# Mutating a minibinder against a Eubacteriales HTH protein

The surface this binder covers is mostly helical, with methionine, leucine and isoleucine side chains lying among small polar serine and threonine residues. It belongs to an HTH (helix-turn-helix) domain-containing protein from Eubacteriales.

Target sequence: MKGKEKAPEGANIENQPDDTTKMMVLSMLTNKPQDRYTLAAAIGISERTFREAVRQLRREGHSIISESSGRGYRLGTKKEAKVMARELRSRAYDMLRTANAMDAQIDGQVTLEEVM

Starting binder, 80 residues: SMTPSELLELMRRDRSEAIFRAVRRAIRDFLAAGGSPDDKEALVQVARHFAQLIVERYPQGERDPEAVELLRRLVELAQQ

This is the structural model for those sequences.
């Protein structure tokens, strides 16, 4: 029996912000929280495109804070950016440490009795 | 037309509607003249401050298509 594979629908980039749109979003941000719907409307993009722009800017290293209270988006301070980067490094190191431990378990299996 | 530094100074005066309209006109004229800034850092600051003025002027999410287009052109120029 053959499994059927469908092409990923999400390969379309129509909702992807270009570099200009990302820069416009970044330029609007301050140290004070601003509502995402207001920000998106101000430059004529959808809220979905705004969230994607923020996601991409974060991956590029911009410290953009979304307030947990729903108060909006702001730039993080240099201190906040350093704390966030440290936390991300710590999690990445832990993930790598786990992967290495898993490899060591596999490599340490020198007997075949368990597979019999 | 005004230089990027002169545009920044105009934006610092106050946040009145008259100043916003004057800034928008000055940016339009700057871009129409070719927008050939020698100081890209000043141009980035112009774009940033203008973006802030747009958000402050239209806090309810109202649209100003001309202001948005001018901001887009400023950002494109700053990225060259």
């Amino acid at each position: 029996m053959k499994g059927k594979e469908k092409a990923p629908e999400g390969a379309n980039i129509e909702n992807q912000p270009d570099d200009t749109t990302k820069m416009m979003v970044l330029s609007m941000l301050t140290n004070k929280p601003q509502d995402r719907y207001t920000l998106a409307a101000a430059i004529g993009i959808s809220e979905r495109t705004f969230r994607e722009a923020v996601r991409q800017l974060r991956r590029e290293g911009h410290s953009i804070i979304s307030e947990s209270s729903g108060r909006g988006y702001r730039l993080g301070t240099k201190k906040e950016a350093k704390v966030m980067a440290r936390e991300l490094r710590s999690r990445a190191y832990d993930m790598l440490r786990t992967a290495n431990a898993m490899d060591a378990q596999i490599d340490g299996q020198v007997t075949l009795e368990e597979v019999m | 037309s005004m230089t990027p530094s002169e545009l920044l100074e105009l934006m610092r005066r106050d946040r009145s509607e008259a100043i916003f309209r004057a800034v928008r006109r000055a940016i339009r004229d700057f871009l129409a003249a070719g927008g050939s800034p020698d100081d890209k850092e000043a141009l980035v600051q112009v774009a940033r401050h203008f973006a802030q003025l747009i958000v402050e002027r239209y806090p309810q999410g109202e649209r100003d298509p001309e202001a948005v287009e001018l901001l887009r052109r400023l950002v494109e120029l700053a990225q060259q």

Every structure and binding outcome here comes from computational prediction, not measurement. Each design is built from and compared with the best so far, called the reference. Initially that is the starting binder, which meets the target through helices 3 and 4. All mutations are in the binder.

## p.Arg48Thr, p.Gly61Ile and p.Val75Ser

How do these mutations affect the binder compared with the reference?

Prediction: It probably underperforms the reference.

In the starting binder, Arg48 rests against target Ser27, loop residue Gly61 grazes target Thr38 and Ala41, and Val75 sits against target Thr20, Met23 and Met24. The mutant cannot be placed reliably on the target. A polar serine may suit those methionines poorly, but its effect is not isolated.

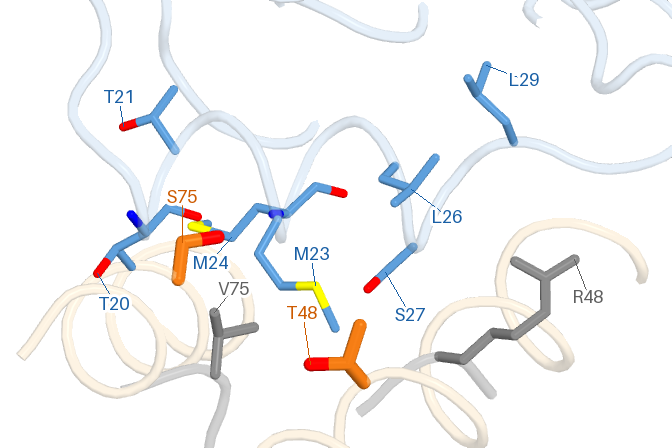
Mutations p.Arg48Thr and p.Val75Ser are overlaid on the reference pose near target Met23, Met24 and Ser27, with old side chains gray, new ones orange and target residues blue. Here and below, any dashes link polar atoms that lie close in one sampled model; the text goes by what most predictions agree on, which may be fewer bonds.

## p.Ala51Gln, p.Gln52Met and p.Glu62His

What's the binding outcome of this combination?

Prediction: A reduction.

On binder helix 3, Ala51 lies against target Ser27 and Met28, and Gln52 against target Met28 and Thr30. Binder Glu62 just brushes target Ala41. No dependable binding arrangement emerges after mutation. Glutamine may be too large for alanine's space, though any of the changes could be responsible.

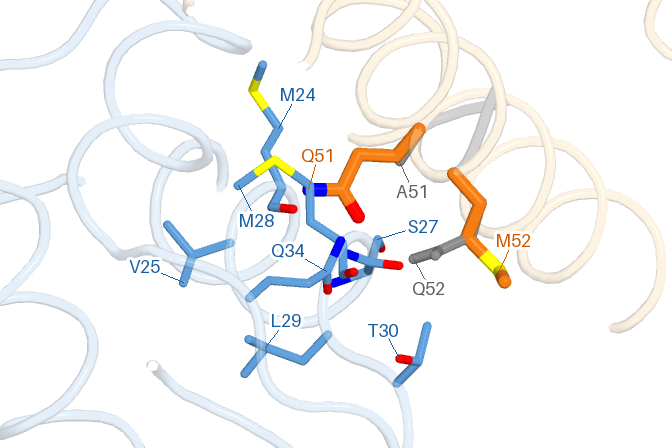
Mutations p.Ala51Gln and p.Gln52Met are overlaid on the reference pose near target Ser27, Met28 and Thr30.

## p.Arg63Ile, p.Leu71Phe and p.Glu76Lys

Are these mutations harmful or helpful?

Prediction: Harmful, apparently.

Binder Arg63 skims target Ala41 and Gly44 from a loop, while on helix 4, Leu71 meets target Met24 and Glu76 meets target Thr20. The design removes a charge, adds an aromatic ring and reverses another charge. Its placement is uncertain, and these effects cannot be separated.

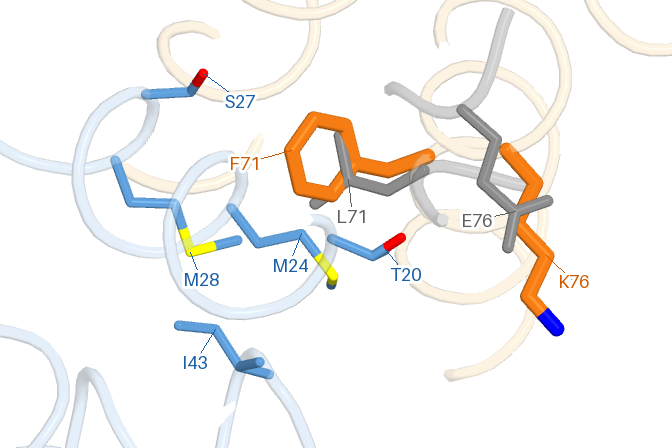
Mutations p.Leu71Phe and p.Glu76Lys appear with target Thr20, Met24 and Met28.

## p.Ala47Val, p.Arg48Lys and p.Val55Leu

How does a binder with these helix 3 mutations compare with the reference?

Prediction: It probably matches the reference, which stays in place.

The substitutions are conservative, yet the binder sits differently. Its position 47 trades a faint contact with target Ser27 for packing against Met24. Position 48 moves from target Ser27 to Thr20 and Met23, and position 55 from target Met28 and Leu39 to Met23, Leu26 and Ser27. The new contacts may roughly compensate for the old.

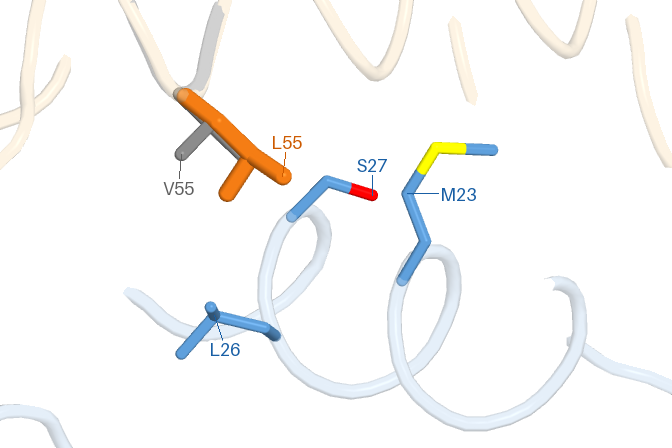
Mutation p.Val55Leu appears with target Met23, Leu26 and Ser27, the old binder overlaid on the new pose.

## p.Arg72Leu

What's the binding outcome of p.Arg72Leu?

Prediction: A reduction.

Arg72, on binder helix 4, leans against target Met24. Leucine might seem a natural partner for methionine, yet the mutant finds no convincing fit. This suggests that arginine's reach or charged tip supplies something a shorter hydrocarbon cannot.

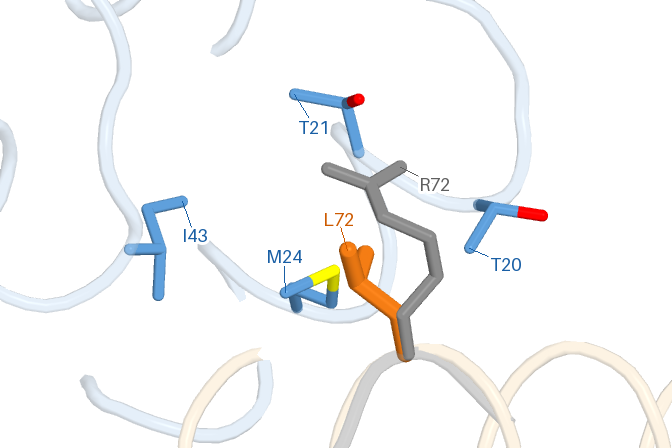
Mutation p.Arg72Leu is overlaid on the reference pose near target Thr20, Thr21 and Met24.

## p.Asp14Gly, p.Tyr58His and p.Val75Leu

Is this combination harmful or helpful?

Prediction: Very helpful, apparently. This design becomes the reference.

Binder Leu75 keeps valine's contacts with target Met23 and Met24 but leaves Thr20. Binder Tyr58 grazes target Thr38, whereas His58 has no consistent partner, and position 14 has none before or after.

Elsewhere, binder Gln52 gains a hydrogen bond to the target's Leu29 backbone, and binder Arg63 gains one to target Gln34. Binder Val55 switches from target Leu39 to Thr30, while Arg48 and Gln52 release target Ser27 and Thr30, respectively. The larger leucine may fit the methionines better, but the gain belongs to the mutations as a group.

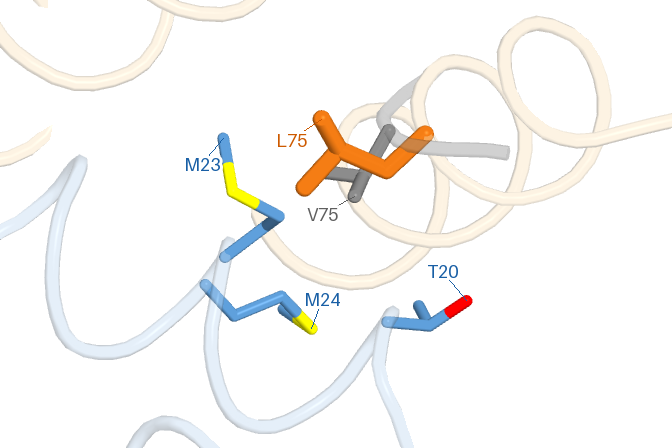
Mutation p.Val75Leu appears with target Thr20, Met23 and Met24.

## p.Arg72Pro

How does p.Arg72Pro affect this binder?

Prediction: It probably falls far short of the reference.

Binder Arg72 now touches target Met24 and hydrogen bonds to the target's Ile43 backbone. Proline cannot donate that bond and tends to disrupt helices. Either could explain why no reliable complex emerges.

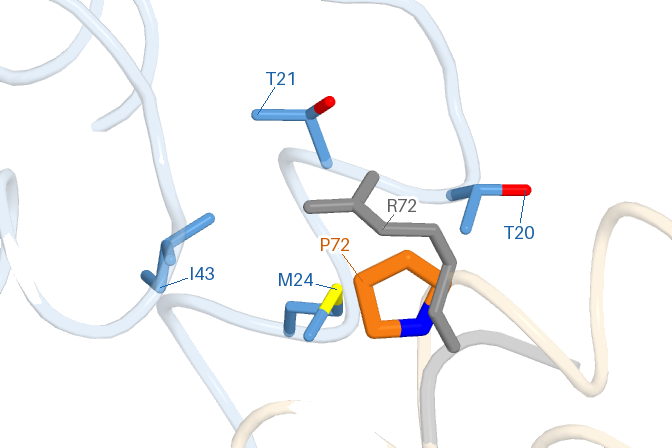
Mutation p.Arg72Pro is overlaid on the reference pose near target Met24 and Ile43.

## p.Val68Trp

What's the binding outcome of p.Val68Trp?

Prediction: A large reduction.

Val68, on binder helix 4, makes only light contact with target Met24, Met28, Ala42 and Ile43. That can look like a hydrophobic gap waiting to be filled, but with tryptophan the binder's position becomes uncertain. The rigid double ring may need more room than is available.

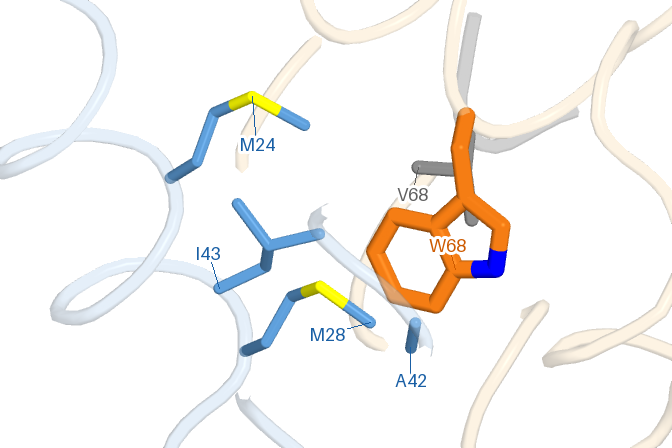
Mutation p.Val68Trp is overlaid on the reference pose near target Met24, Met28, Ala42 and Ile43.

## p.Arg72Val

Is p.Arg72Val harmful or helpful?

Prediction: Very harmful, apparently.

Valine has less reach toward target Met24 and cannot replace arginine's hydrogen bond to the target's Ile43 backbone. Like leucine and proline, it leaves the docking unresolved. Since even helix-friendly leucine fares poorly, the likely common cause is the loss of a long side chain with a charged, hydrogen-bonding end.

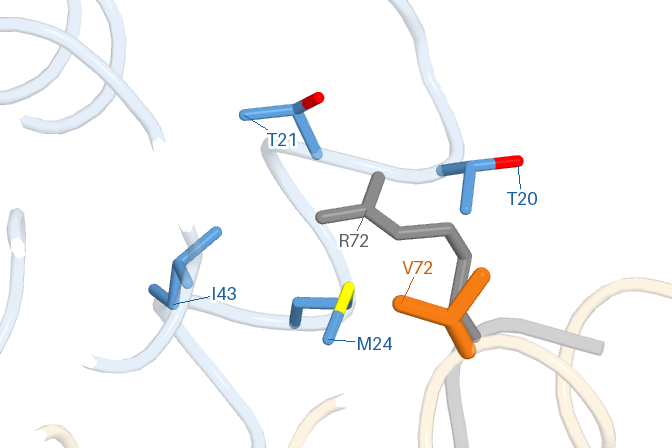
Mutation p.Arg72Val is overlaid on the reference pose near target Met24 and Ile43.

## p.Gln79Met

How does the binder fare with p.Gln79Met?

Prediction: It probably outperforms the reference by a wide margin. Met79 joins the earlier retained mutations in a new reference.

On binder helix 4, Gln79 hydrogen bonds to target Thr20, whereas methionine nestles against it. Threonine offers a methyl group as well as a hydroxyl, so a flexible nonpolar partner may suit it.

The binder also shifts, restoring the contacts of its Arg48, Gln52 and Val55 with target Ser27, Thr30 and Leu39, respectively. The hydrogen bonds from Gln52 to target Leu29 and from Arg63 to target Gln34 disappear, as does Val55's contact with target Thr30. The benefit may partly reflect this wider rearrangement.

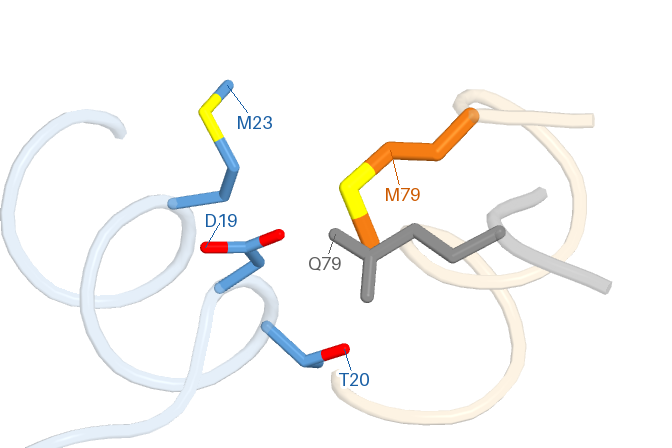
Mutation p.Gln79Met appears with target Asp19, Thr20 and Met23.

## p.Ile54Met, p.His58Glu and p.Glu76Arg

What's the binding outcome of these mutations?

Prediction: A large reduction.

In the reference, binder His58 rests against target Ala42, which binder Ile54 also brushes, and binder Glu76 meets target Thr20. The mutant has no well-defined placement. A negative charge beside alanine could be costly, as could a positive one at position 76, but neither is tested alone.

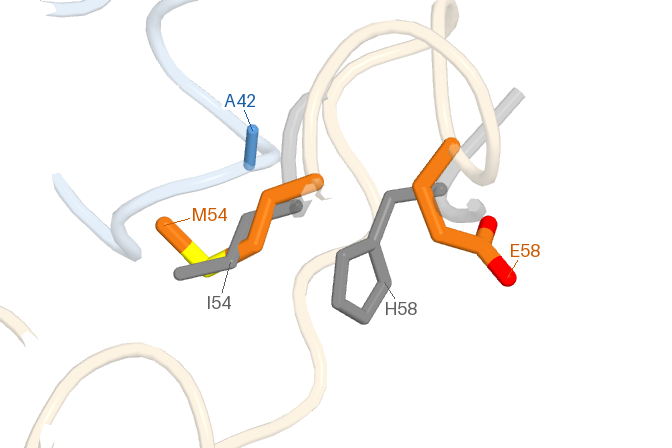
Mutations p.His58Glu and p.Ile54Met are overlaid on the reference pose near target Ala42.

## p.Ser5Arg

Is p.Ser5Arg harmful or helpful?

Prediction: Neither, apparently, and it is not carried forward.

Position 5 lies on binder helix 1, where neither serine nor arginine consistently reaches the target. That plausibly explains why the extra bulk and charge are tolerated.

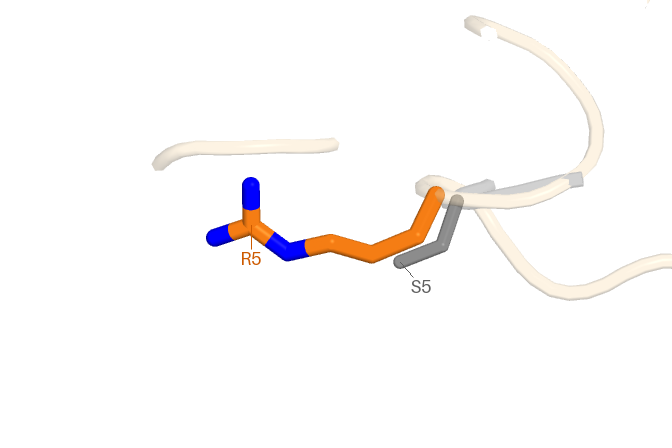
Mutation p.Ser5Arg is shown with no target residue close enough to draw.

## p.Glu9Ala, p.Glu62Ile and p.Arg63Pro

How do these mutations affect the binder compared with the reference?

Prediction: It probably underperforms by a wide margin.

Binder position 9 stays out of steady contact. In the loop, Ile62 grazes target Ala41 and Ala42, where glutamate has no regular partner, and position 63 moves from target Gly44 to Ala42.

The restored helix 3 contacts with target Ser27, Thr30 and Leu39 are lost. Binder Gln52 and Arg72 gain hydrogen bonds to the target backbone at Leu29 and Ile43, and binder Leu71 reaches target Met28, evidently without compensating. Proline may reshape the loop, though its role is not isolated.

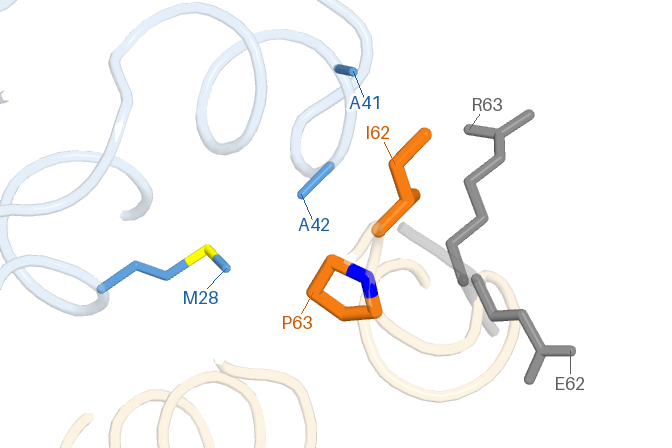
Mutations p.Arg63Pro and p.Glu62Ile appear with target Met28, Ala41 and Ala42, the old binder overlaid on the new pose.

## p.Glu69Arg

What's the binding outcome of p.Glu69Arg?

Prediction: A large reduction.

Neither side chain at this helix 4 position holds a steady target contact, yet the binder shifts. Its Arg48, Gln52 and Val55 lose target Ser27, Thr30 and Leu39. Val55 instead meets target Thr30, while binder Arg63 touches target Met28 and hydrogen bonds to target Gln34. The charge reversal may act indirectly, but the contacts do not show how.

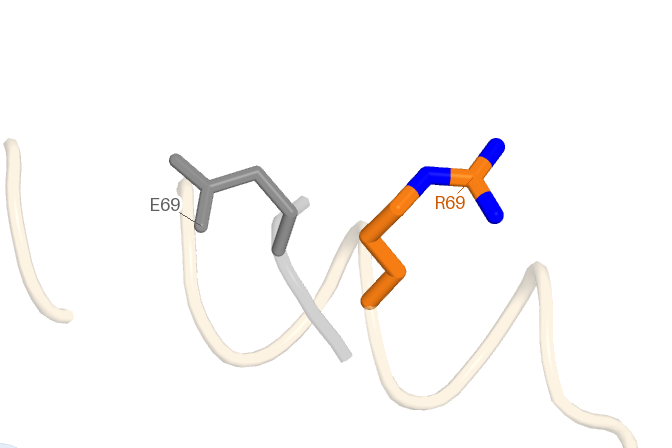
Mutation p.Glu69Arg is shown with no target residue near enough to draw.

## p.Arg48Tyr

Is p.Arg48Tyr harmful or helpful?

Prediction: Very harmful, apparently.

Binder Arg48 lies against target Ser27 and hydrogen bonds to the target's Leu29 backbone. With tyrosine, no trustworthy arrangement emerges. A flexible, positive side chain may suit this spot, which would fit the earlier threonine and lysine designs, although both carry other mutations.

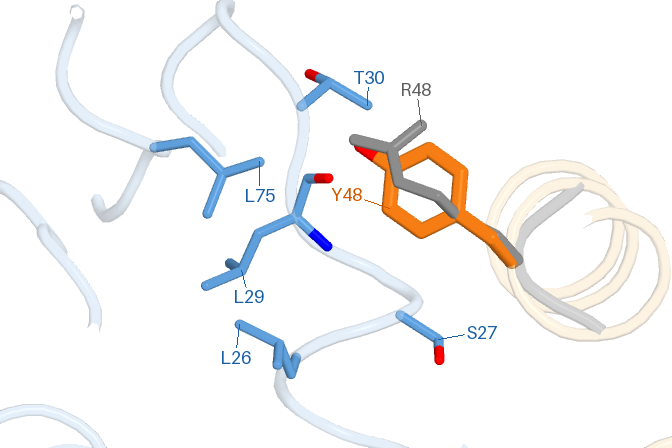
Mutation p.Arg48Tyr is overlaid on the reference pose near target Ser27, Leu29 and Thr30.

## p.His58Gln

How does p.His58Gln affect this binder?

Prediction: It probably falls far below the reference.

Both side chains at this loop position touch target Ala42. The losses come elsewhere: binder Gln52 leaves target Thr30, binder Arg63 leaves target Gly44, and binder Arg72 loses its salt bridge to target Asp18. Histidine's ring may help position the wider interface, since the local contact alone does not explain the drop.

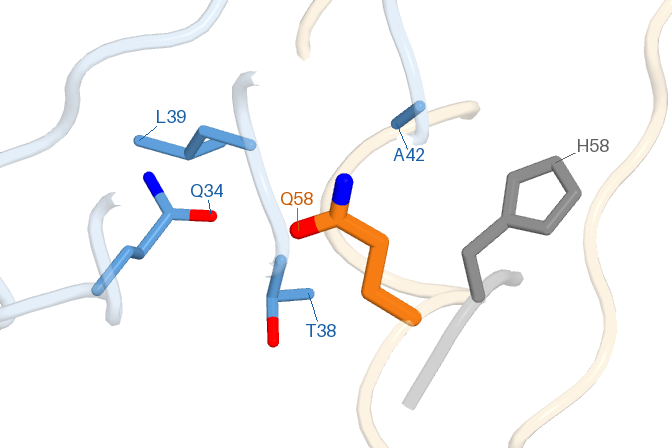
Mutation p.His58Gln appears with target Thr38, Leu39 and Ala42, the old binder overlaid on the new pose.

## What this target wants from a binder

The best design carries p.Asp14Gly, p.Tyr58His, p.Val75Leu and p.Gln79Met. It has a confidently modelled interface and is predicted to bind far better than the start.

Final sequence: SMTPSELLELMRRGRSEAIFRAVRRAIRDFLAAGGSPDDKEALVQVARHFAQLIVERHPQGERDPEAVELLRRLLELAMQ

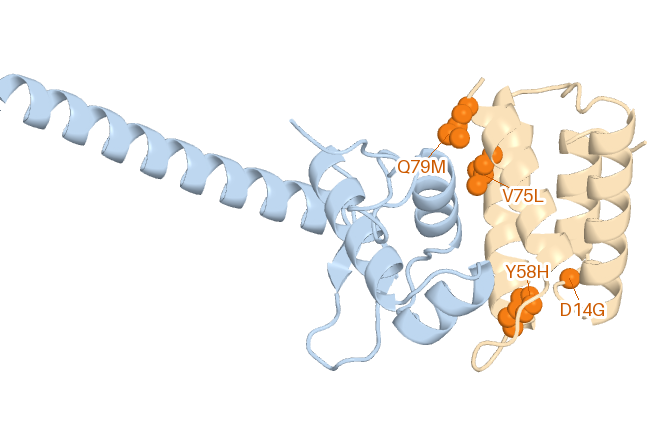
The final complex shows the target in pale blue, the binder in pale orange and the mutated side chains as orange spheres.

The predictions favor a hydrophobic center of nonaromatic side chains. On binder helix 4, Leu71 and Leu75 cover target Met24, with Leu75 also reaching Met23, while Val68 meets target Ile43 and Met79 joins Glu76 against target Thr20. On helix 3, compact Ala51 and Val55 cover target Met28.

Around that center, they favor long polar side chains. Binder Arg72 forms a salt bridge with target Asp18 and a hydrogen bond with target Thr21, and binder Arg48 and Gln52 bond to the target backbone at Leu29 and Ser27. In the binder's loop, histidine is preferred to glutamine at position 58, beside target Ala42.

The predictions argue against nonpolar replacements for binder Arg72, large aromatics at positions 48 and 68, and charge reversal at Glu69, even though that residue makes no steady contact with the target.